Client: What surface does my nanobody cover on its target, the TipAS antibiotic-recognition domain-containing protein from Cellulomonas persica?

The target sequence is MAWDAAGMSLLPQRSRDARNMLLDAALEFGANWRRDVAELAAERLPELDGQERTALVQEITDVRSGIESWVLRRWEEVGGSWSRADAESAETHVRTAYPWVDERNAEHAVSQATYYAWHG

The starting nanobody is EVQLVESGGGLVQPGGSLRLSCAASGRTFSIDIMGWFRQAPGQEREFVALIFLEGGPTDYSDSAKGRFTISRDNAKNTVYLQMNSLKPEDTGVYFCAALKLSSYFESYWGQGTQVTVSS

Folding the sequences together gives this model.
Amino acid sequence: MAWDAAGMSLLPQRSRDARNMLLDAALEFGANWRRDVAELAAERLPELDGQERTALVQEITDVRSGIESWVLRRWEEVGGSWSRADAESAETHVRTAYPWVDERNAEHAVSQATYYAWHG
Amino acid sequence: EVQLVESGGGLVQPGGSLRLSCAASGRTFSIDIMGWFRQAPGQEREFVALIFLEGGPTDYSDSAKGRFTISRDNAKNTVYLQMNSLKPEDTGVYFCAALKLSSYFESYWGQGTQVTVSS
């Protein structure tokens, strides 16, 4: 029972599910590319109160930025010669630094961060 | 394997226009982004424009904004770069690029097409 309209609570499992859902939304490409995380939270988590929503938005924003910074630093260290081993190390770092981040989101966040490093 | 073929380069006077095309072929089903980079002699390759193939958001370098437009043919794996108000500093080899979004970085490049802006 991940997210539903019946009553989001701050139970540990639902909070973990909410964080992964919002992070997933924040990492969407295409039409949702880099949409405002607060807007996404309001749309996807309408049952959260304003204080809860603001805190979650800040956490997701900080996590995404932290991952991007880590990947960029590594990218520069390797001179843009980003390998599969580098990607795997980055994913391990994400899961270690943010234990609630699921495997899919770790992979997606690293891929998006690598895109930004590649973009210049 | 994805192959990218650019066309449309050439010689043009300052203030002129050119339209570049990039056709993608091969295993194209997983490409998420296509775009353009350019490189002048003795310079590092620099970003020009890109487009997300699903949904169609675009992004441009500061030098391209307002003068260049990237677009795609919805029925084909082809992107275009319409370049207006060309300046001598736009001279260079223009490369098409494609990116598959995954945790393992995967990009593809064309051979480039020469654009020369000169009186």

Consultant: It covers an aromatic patch, with the target's Trp75, Tyr115, Trp118 and His119 on helices and Phe29, Trp33 and Trp82 in loops. All structures and binding effects here are computed, not measured. Numbering runs sequentially along each chain, without an antibody scheme.

Client: The first step makes two replacements in the binder, Pro57Gly in CDR2 and Phe105Ala in CDR3. What happens?

Consultant: The pair outperforms the start in silico and becomes the baseline, our best design so far. Position 57 lets go of target Gly30. Ala105 gives up the ring's contacts with target Trp75 and Trp118 but hydrogen-bonds to Trp82 through its backbone. The binder shifts, bringing its Ile33 and Leu50 against Trp118, which may compensate.

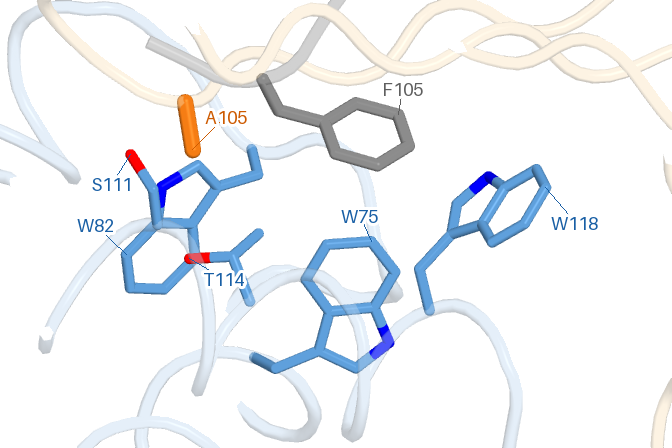
Phe105Ala near target Trp75, Trp82 and Trp118, with the old side chain gray, the new one orange and target residues blue. In every panel, a dashed line is a polar contact in that particular model; a bond that most other predictions lack is treated as absent in the text.

Client: What about Ser102Gly in CDR3?

Consultant: It brings a large predicted loss, with no reliable binding pose. Ser102 has no stable target contact in this baseline, so contacts don't explain it.

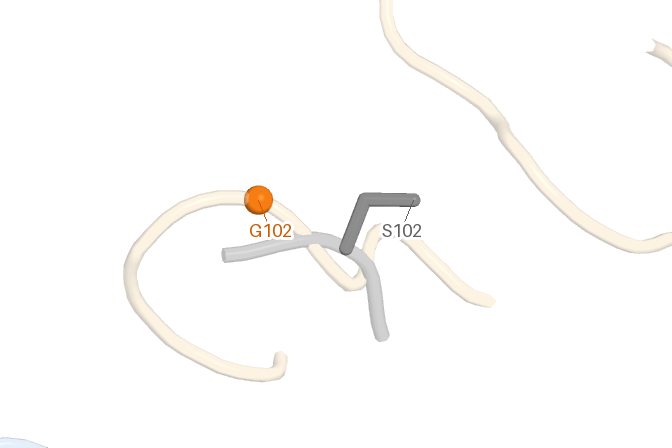
Ser102Gly, with no target residue close enough to draw.

Client: And Leu99Ala, in the same loop?

Consultant: That is far inferior by the score, and the model cannot place the binder confidently. Leu99 lies against target Tyr115 and Trp118, and a methyl group probably covers too little of those rings here.

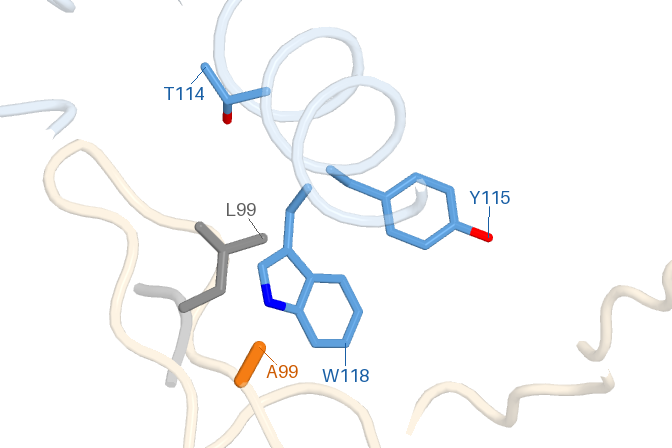
Leu99Ala beside target Thr114, Tyr115 and Trp118.

Client: Suppose we combine Leu99Lys, Tyr104Glu and Ala105Pro.

Consultant: They are predicted to impair binding severely, leaving the pose uncertain. Lysine brings charge to a hydrophobic contact, glutamate removes the ring lying against target Arg84, and proline restricts a backbone that bonds to Trp82. Any of these could be responsible.

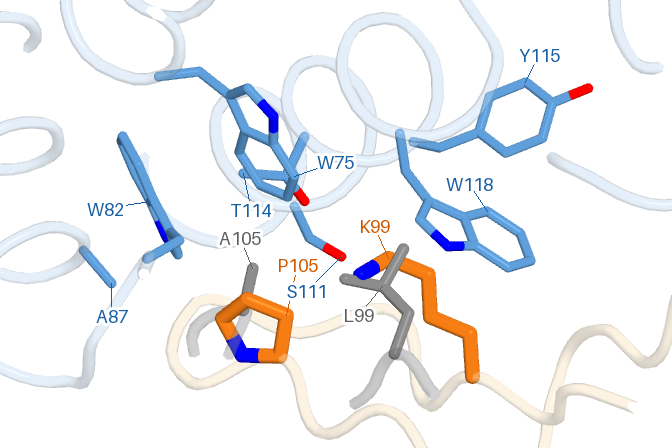
Ala105Pro and Leu99Lys near target Trp82, Tyr115 and Trp118.

Client: How about Ile33Leu in CDR1, with Leu99Ile and Leu101Gly?

Consultant: This variant underperforms badly in silico and has no dependable pose. Binder Ile33 and Leu99 both touch target Tyr115 and Trp118, while Leu101 meets Ser111. Reshaping two side chains and removing the third may spoil that fit.

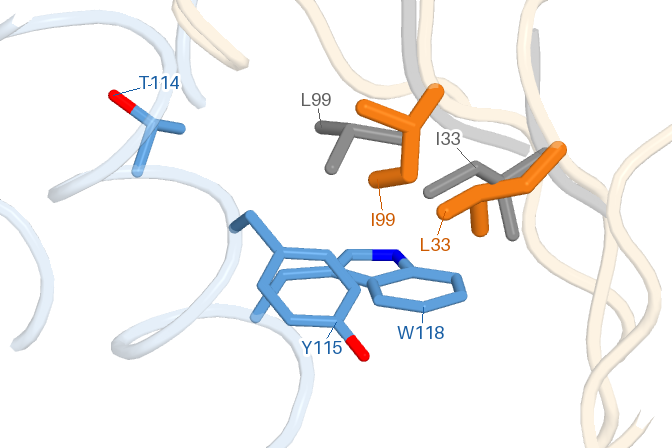
Leu99Ile and Ile33Leu, overlaid on the baseline pose near target Tyr115 and Trp118.

Client: What does Ile33Val do alone?

Consultant: It gives a predicted gain and is carried forward. The shorter side chain keeps target Trp118 but leaves Tyr115, and binder Ala105 loses its bond to Trp82. Those lost contacts don't account for the gain.

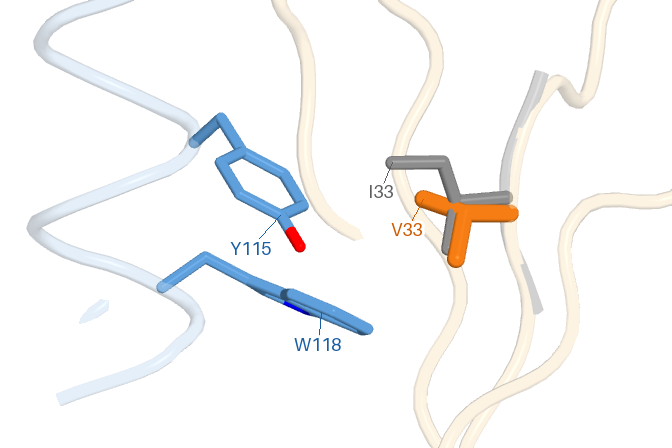
Ile33Val beside target Tyr115 and Trp118.

Client: Next come Leu99Val, Ser102Gly and Ala105Phe.

Consultant: Together they are superior by the score and form the new baseline. Val99 keeps target Trp118, Phe105 spreads across Ser111, Thr114, Tyr115 and Trp118, and the backbones of Gly102 and Phe105 bond to Ser111. In the shifted pose, binder Leu101 reaches target Phe29 and Trp33. Ser102Gly alone is a large predicted loss, so its effect seems to depend on its neighbors.

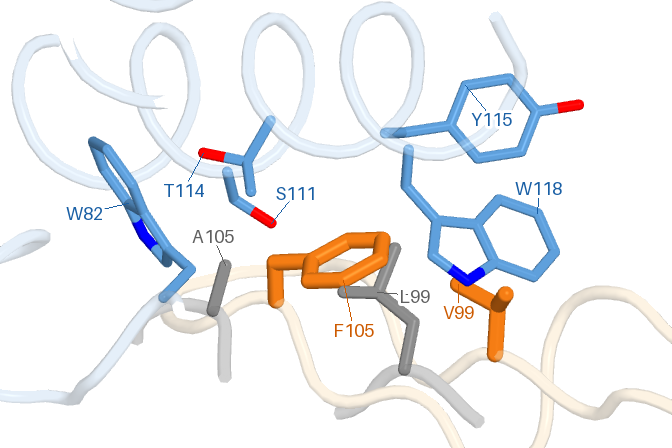
Ala105Phe and Leu99Val near target Ser111, Tyr115 and Trp118.

Client: What if we then make Gly57Pro, Gly102Ser and Phe105Gly?

Consultant: The predicted loss is large, and no convincing pose emerges. Two replacements restore starting residues, while the third strips away the ring covering target Tyr115 and Trp118. With position 99 already shortened, that may leave too little hydrophobic contact, though no replacement is isolated.

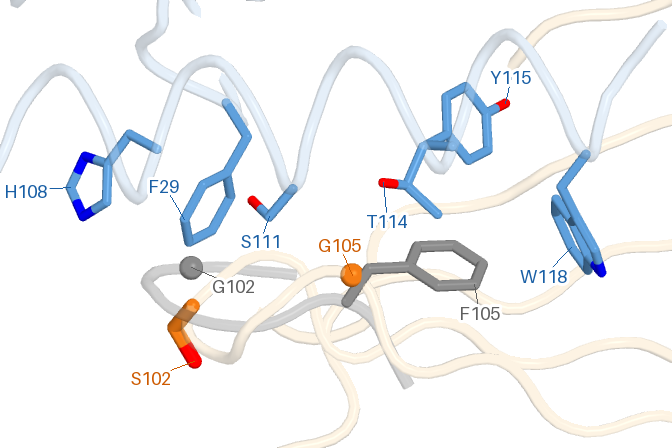
Phe105Gly and Gly102Ser near target Ser111, Tyr115 and Trp118.

Client: And Ala97Gly with Val99Ile, both in CDR3?

Consultant: They underperform by a wide margin in silico. Ile99 adds a contact with target Tyr115, but Gly97 only grazes Trp118, and binder Leu50 loses that ring too. Close packing around Trp118 may matter more than the added reach.

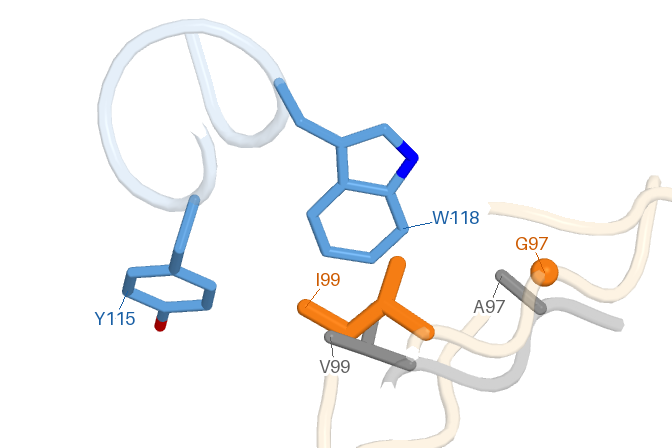
Val99Ile and Ala97Gly beside target Tyr115 and Trp118.

Client: Now take Phe52Ser and Gly55Leu in CDR2, with Val99Ala and Glu106Lys in CDR3.

Consultant: The set is predicted to improve binding, so the baseline takes all four. Position 52 trades target Trp33 for Phe29. Leu55 also settles against Phe29, where glycine only brushed Gly30 and Ala31. The pose moves, and binder Gly57 forms a backbone-to-backbone hydrogen bond with Phe29. Ala99 still touches Trp118, perhaps sufficing now that Phe105 shares that ring. Position 106 has no lasting contact either way, and credit belongs to the group.

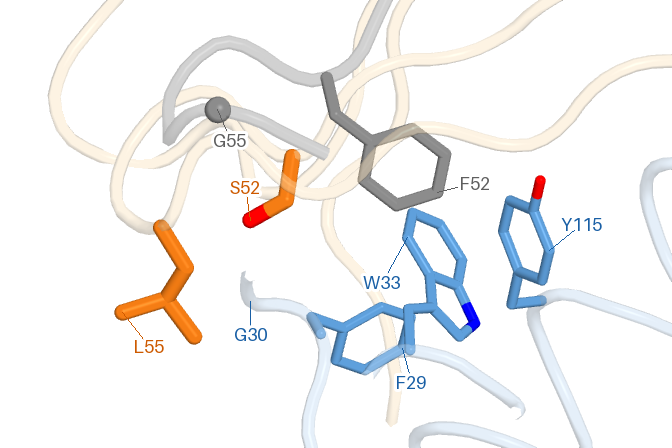
Phe52Ser and Gly55Leu near target Phe29, Gly30 and Trp33.

Client: How do Gly57Tyr and Leu101Ile fare?

Consultant: They are inferior by the score. Tyr57 reaches target Trp33 but forfeits the backbone bond to Phe29, while Ile101 keeps leucine's contacts with Phe29 and Tyr115. The binder shifts and its Val33 leaves Tyr115 and Trp118, losses that new bonds to Ser111 apparently cannot offset.

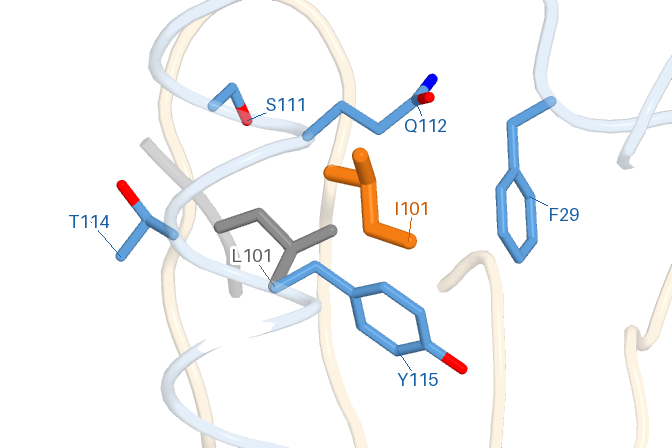
Leu101Ile near target Phe29, Ser111 and Tyr115.

Client: What about Val33Phe with Ala97Val?

Consultant: The prediction is about level, so the baseline stays. Binder Phe33 gains target Phe29 and Trp33 but leaves Trp118, which Val97 still touches. Binder Ser52 and Leu101 lose Phe29, and Tyr104 loses its bond to Arg84. The gains and losses seem to cancel.

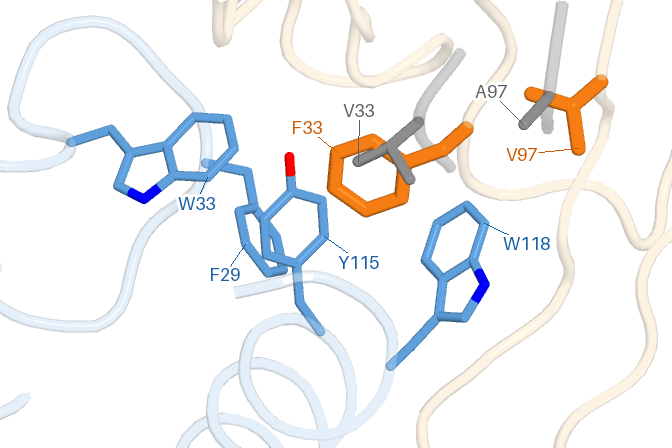
Val33Phe and Ala97Val among target Phe29, Trp33, Tyr115 and Trp118.

Client: And Ser52Ala, Tyr104Met and Ser107Asn together?

Consultant: They produce a steep predicted loss, without a trustworthy pose. In the baseline, the two serines touch target Phe29 and Trp118, and Tyr104 both lies against Arg84 and hydrogen-bonds to it. Methionine lacks the ring and hydroxyl that suit arginine, but either serine replacement could also contribute.

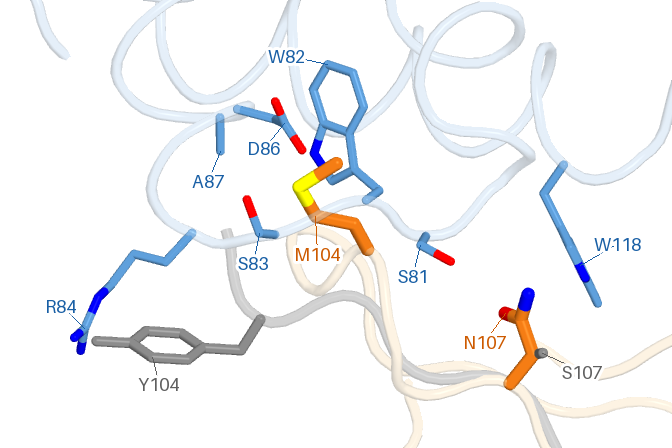
Tyr104Met and Ser107Asn, overlaid on the baseline pose near target Arg84 and Trp118.

Client: What happens with Leu55Asp and Asp59Glu in CDR2?

Consultant: This pair is far inferior by the score. Asp55 bonds to the backbone of target Ala31 but abandons Phe29, as do binder Ser52 and Gly57. The longer Glu59 keeps its hydrogen bond to His119 and loses the one to Tyr115. A carboxylate is probably a poor substitute for leucine beside Phe29, and aspartate's length may fit better at 59.

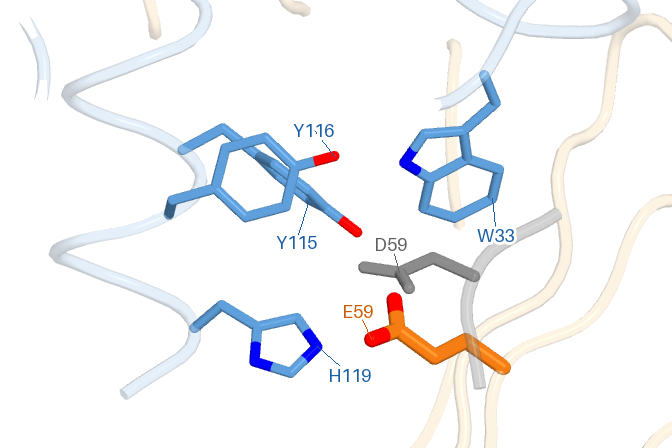
Asp59Glu near target Trp33, Tyr115 and His119.

Client: And Leu101Glu by itself?

Consultant: It is predicted to impair binding sharply, and the pose becomes unreliable. Leu101 touches target Phe29 and Tyr115, and burying a charge against those rings is likely costly.

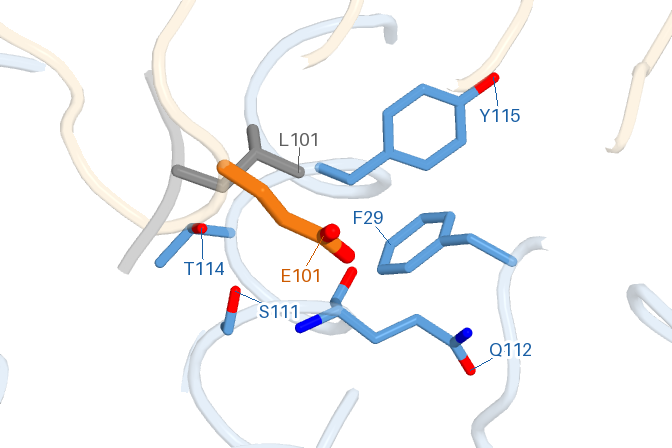
Leu101Glu, overlaid on the baseline pose near target Phe29 and Tyr115.

Client: What does Ser103Ala in CDR3 do?

Consultant: It makes no real difference in silico and is not adopted. This position bonds to target Arg84 backbone to backbone, which alanine does too, so the hydroxyl appears dispensable.

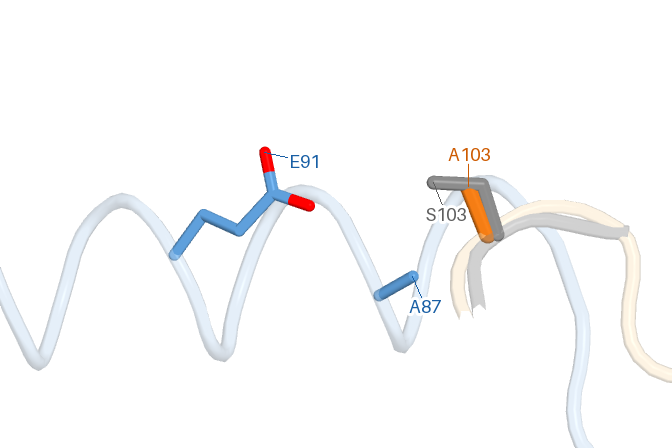
Ser103Ala near target Ala87 and Glu91.

Client: And Phe105Leu?

Consultant: It underperforms the baseline in silico. Leucine keeps target Trp118 and touches Thr114 but misses Trp75 and Trp82, while binder Val33 slips off Tyr115 and Trp118. In this pose, the broad ring seems better at spanning the tryptophans.

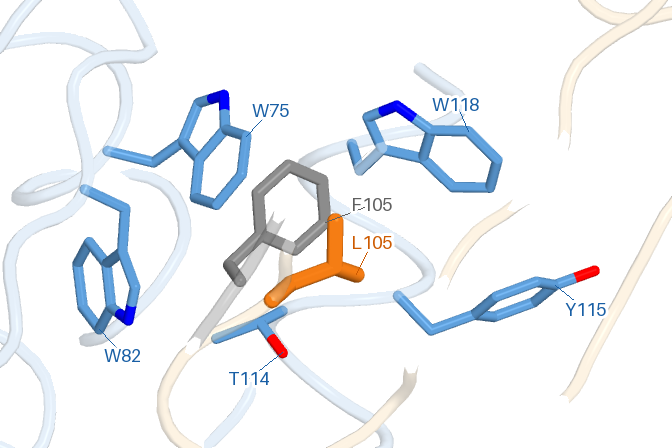
Phe105Leu among target Trp75, Trp82 and Trp118.

Client: Which design comes out best overall?

Consultant: The one carrying Ile33Val, Phe52Ser, Gly55Leu, Pro57Gly, Leu99Ala, Ser102Gly and Glu106Lys, with Phe105 restored. It is far superior to the start by the score, and its modelled interface is confident.

Its sequence is EVQLVESGGGLVQPGGSLRLSCAASGRTFSIDVMGWFRQAPGQEREFVALISLELGGTDYSDSAKGRFTISRDNAKNTVYLQMNSLKPEDTGVYFCAAAKLGSYFKSYWGQGTQVTVSS

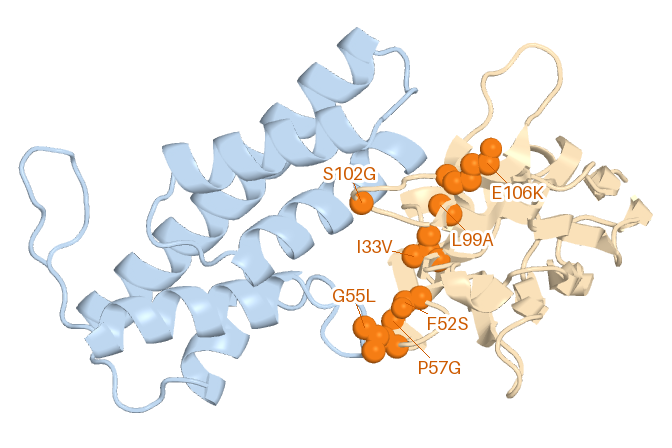
The whole final complex, with the target pale blue, the binder pale orange and side chains that differ from the start as orange spheres.

Client: So what does this target want from a binder?

Consultant: The predictions favor hydrophobic cover around target Tyr115 and Trp118, supplied by binder Val33, Leu50, Ala97, Ala99 and the framework's Phe37 and Trp109. They favor phenylalanine at 105, reaching target Trp75 and Trp82, and a small residue at 99 appears workable alongside it. Target Phe29 suits leucines at binder positions 55 and 101, with Gly57 offering its backbone.

The favored polar contacts run from binder Asp59 to target Tyr115 and His119, from Tyr104 to Arg84, and from the CDR3 backbone to Thr114 and Arg84. Position 103 accepts serine or alanine.

The predictions argue against a negative charge at 101 and, less certainly because other replacements accompany them, against charge at 55 or 99, glycine at 97 and losing Tyr104. Avoid judging positions 99, 102 and 105 separately, since the same residue can appear in a predicted gain or loss depending on its neighbors.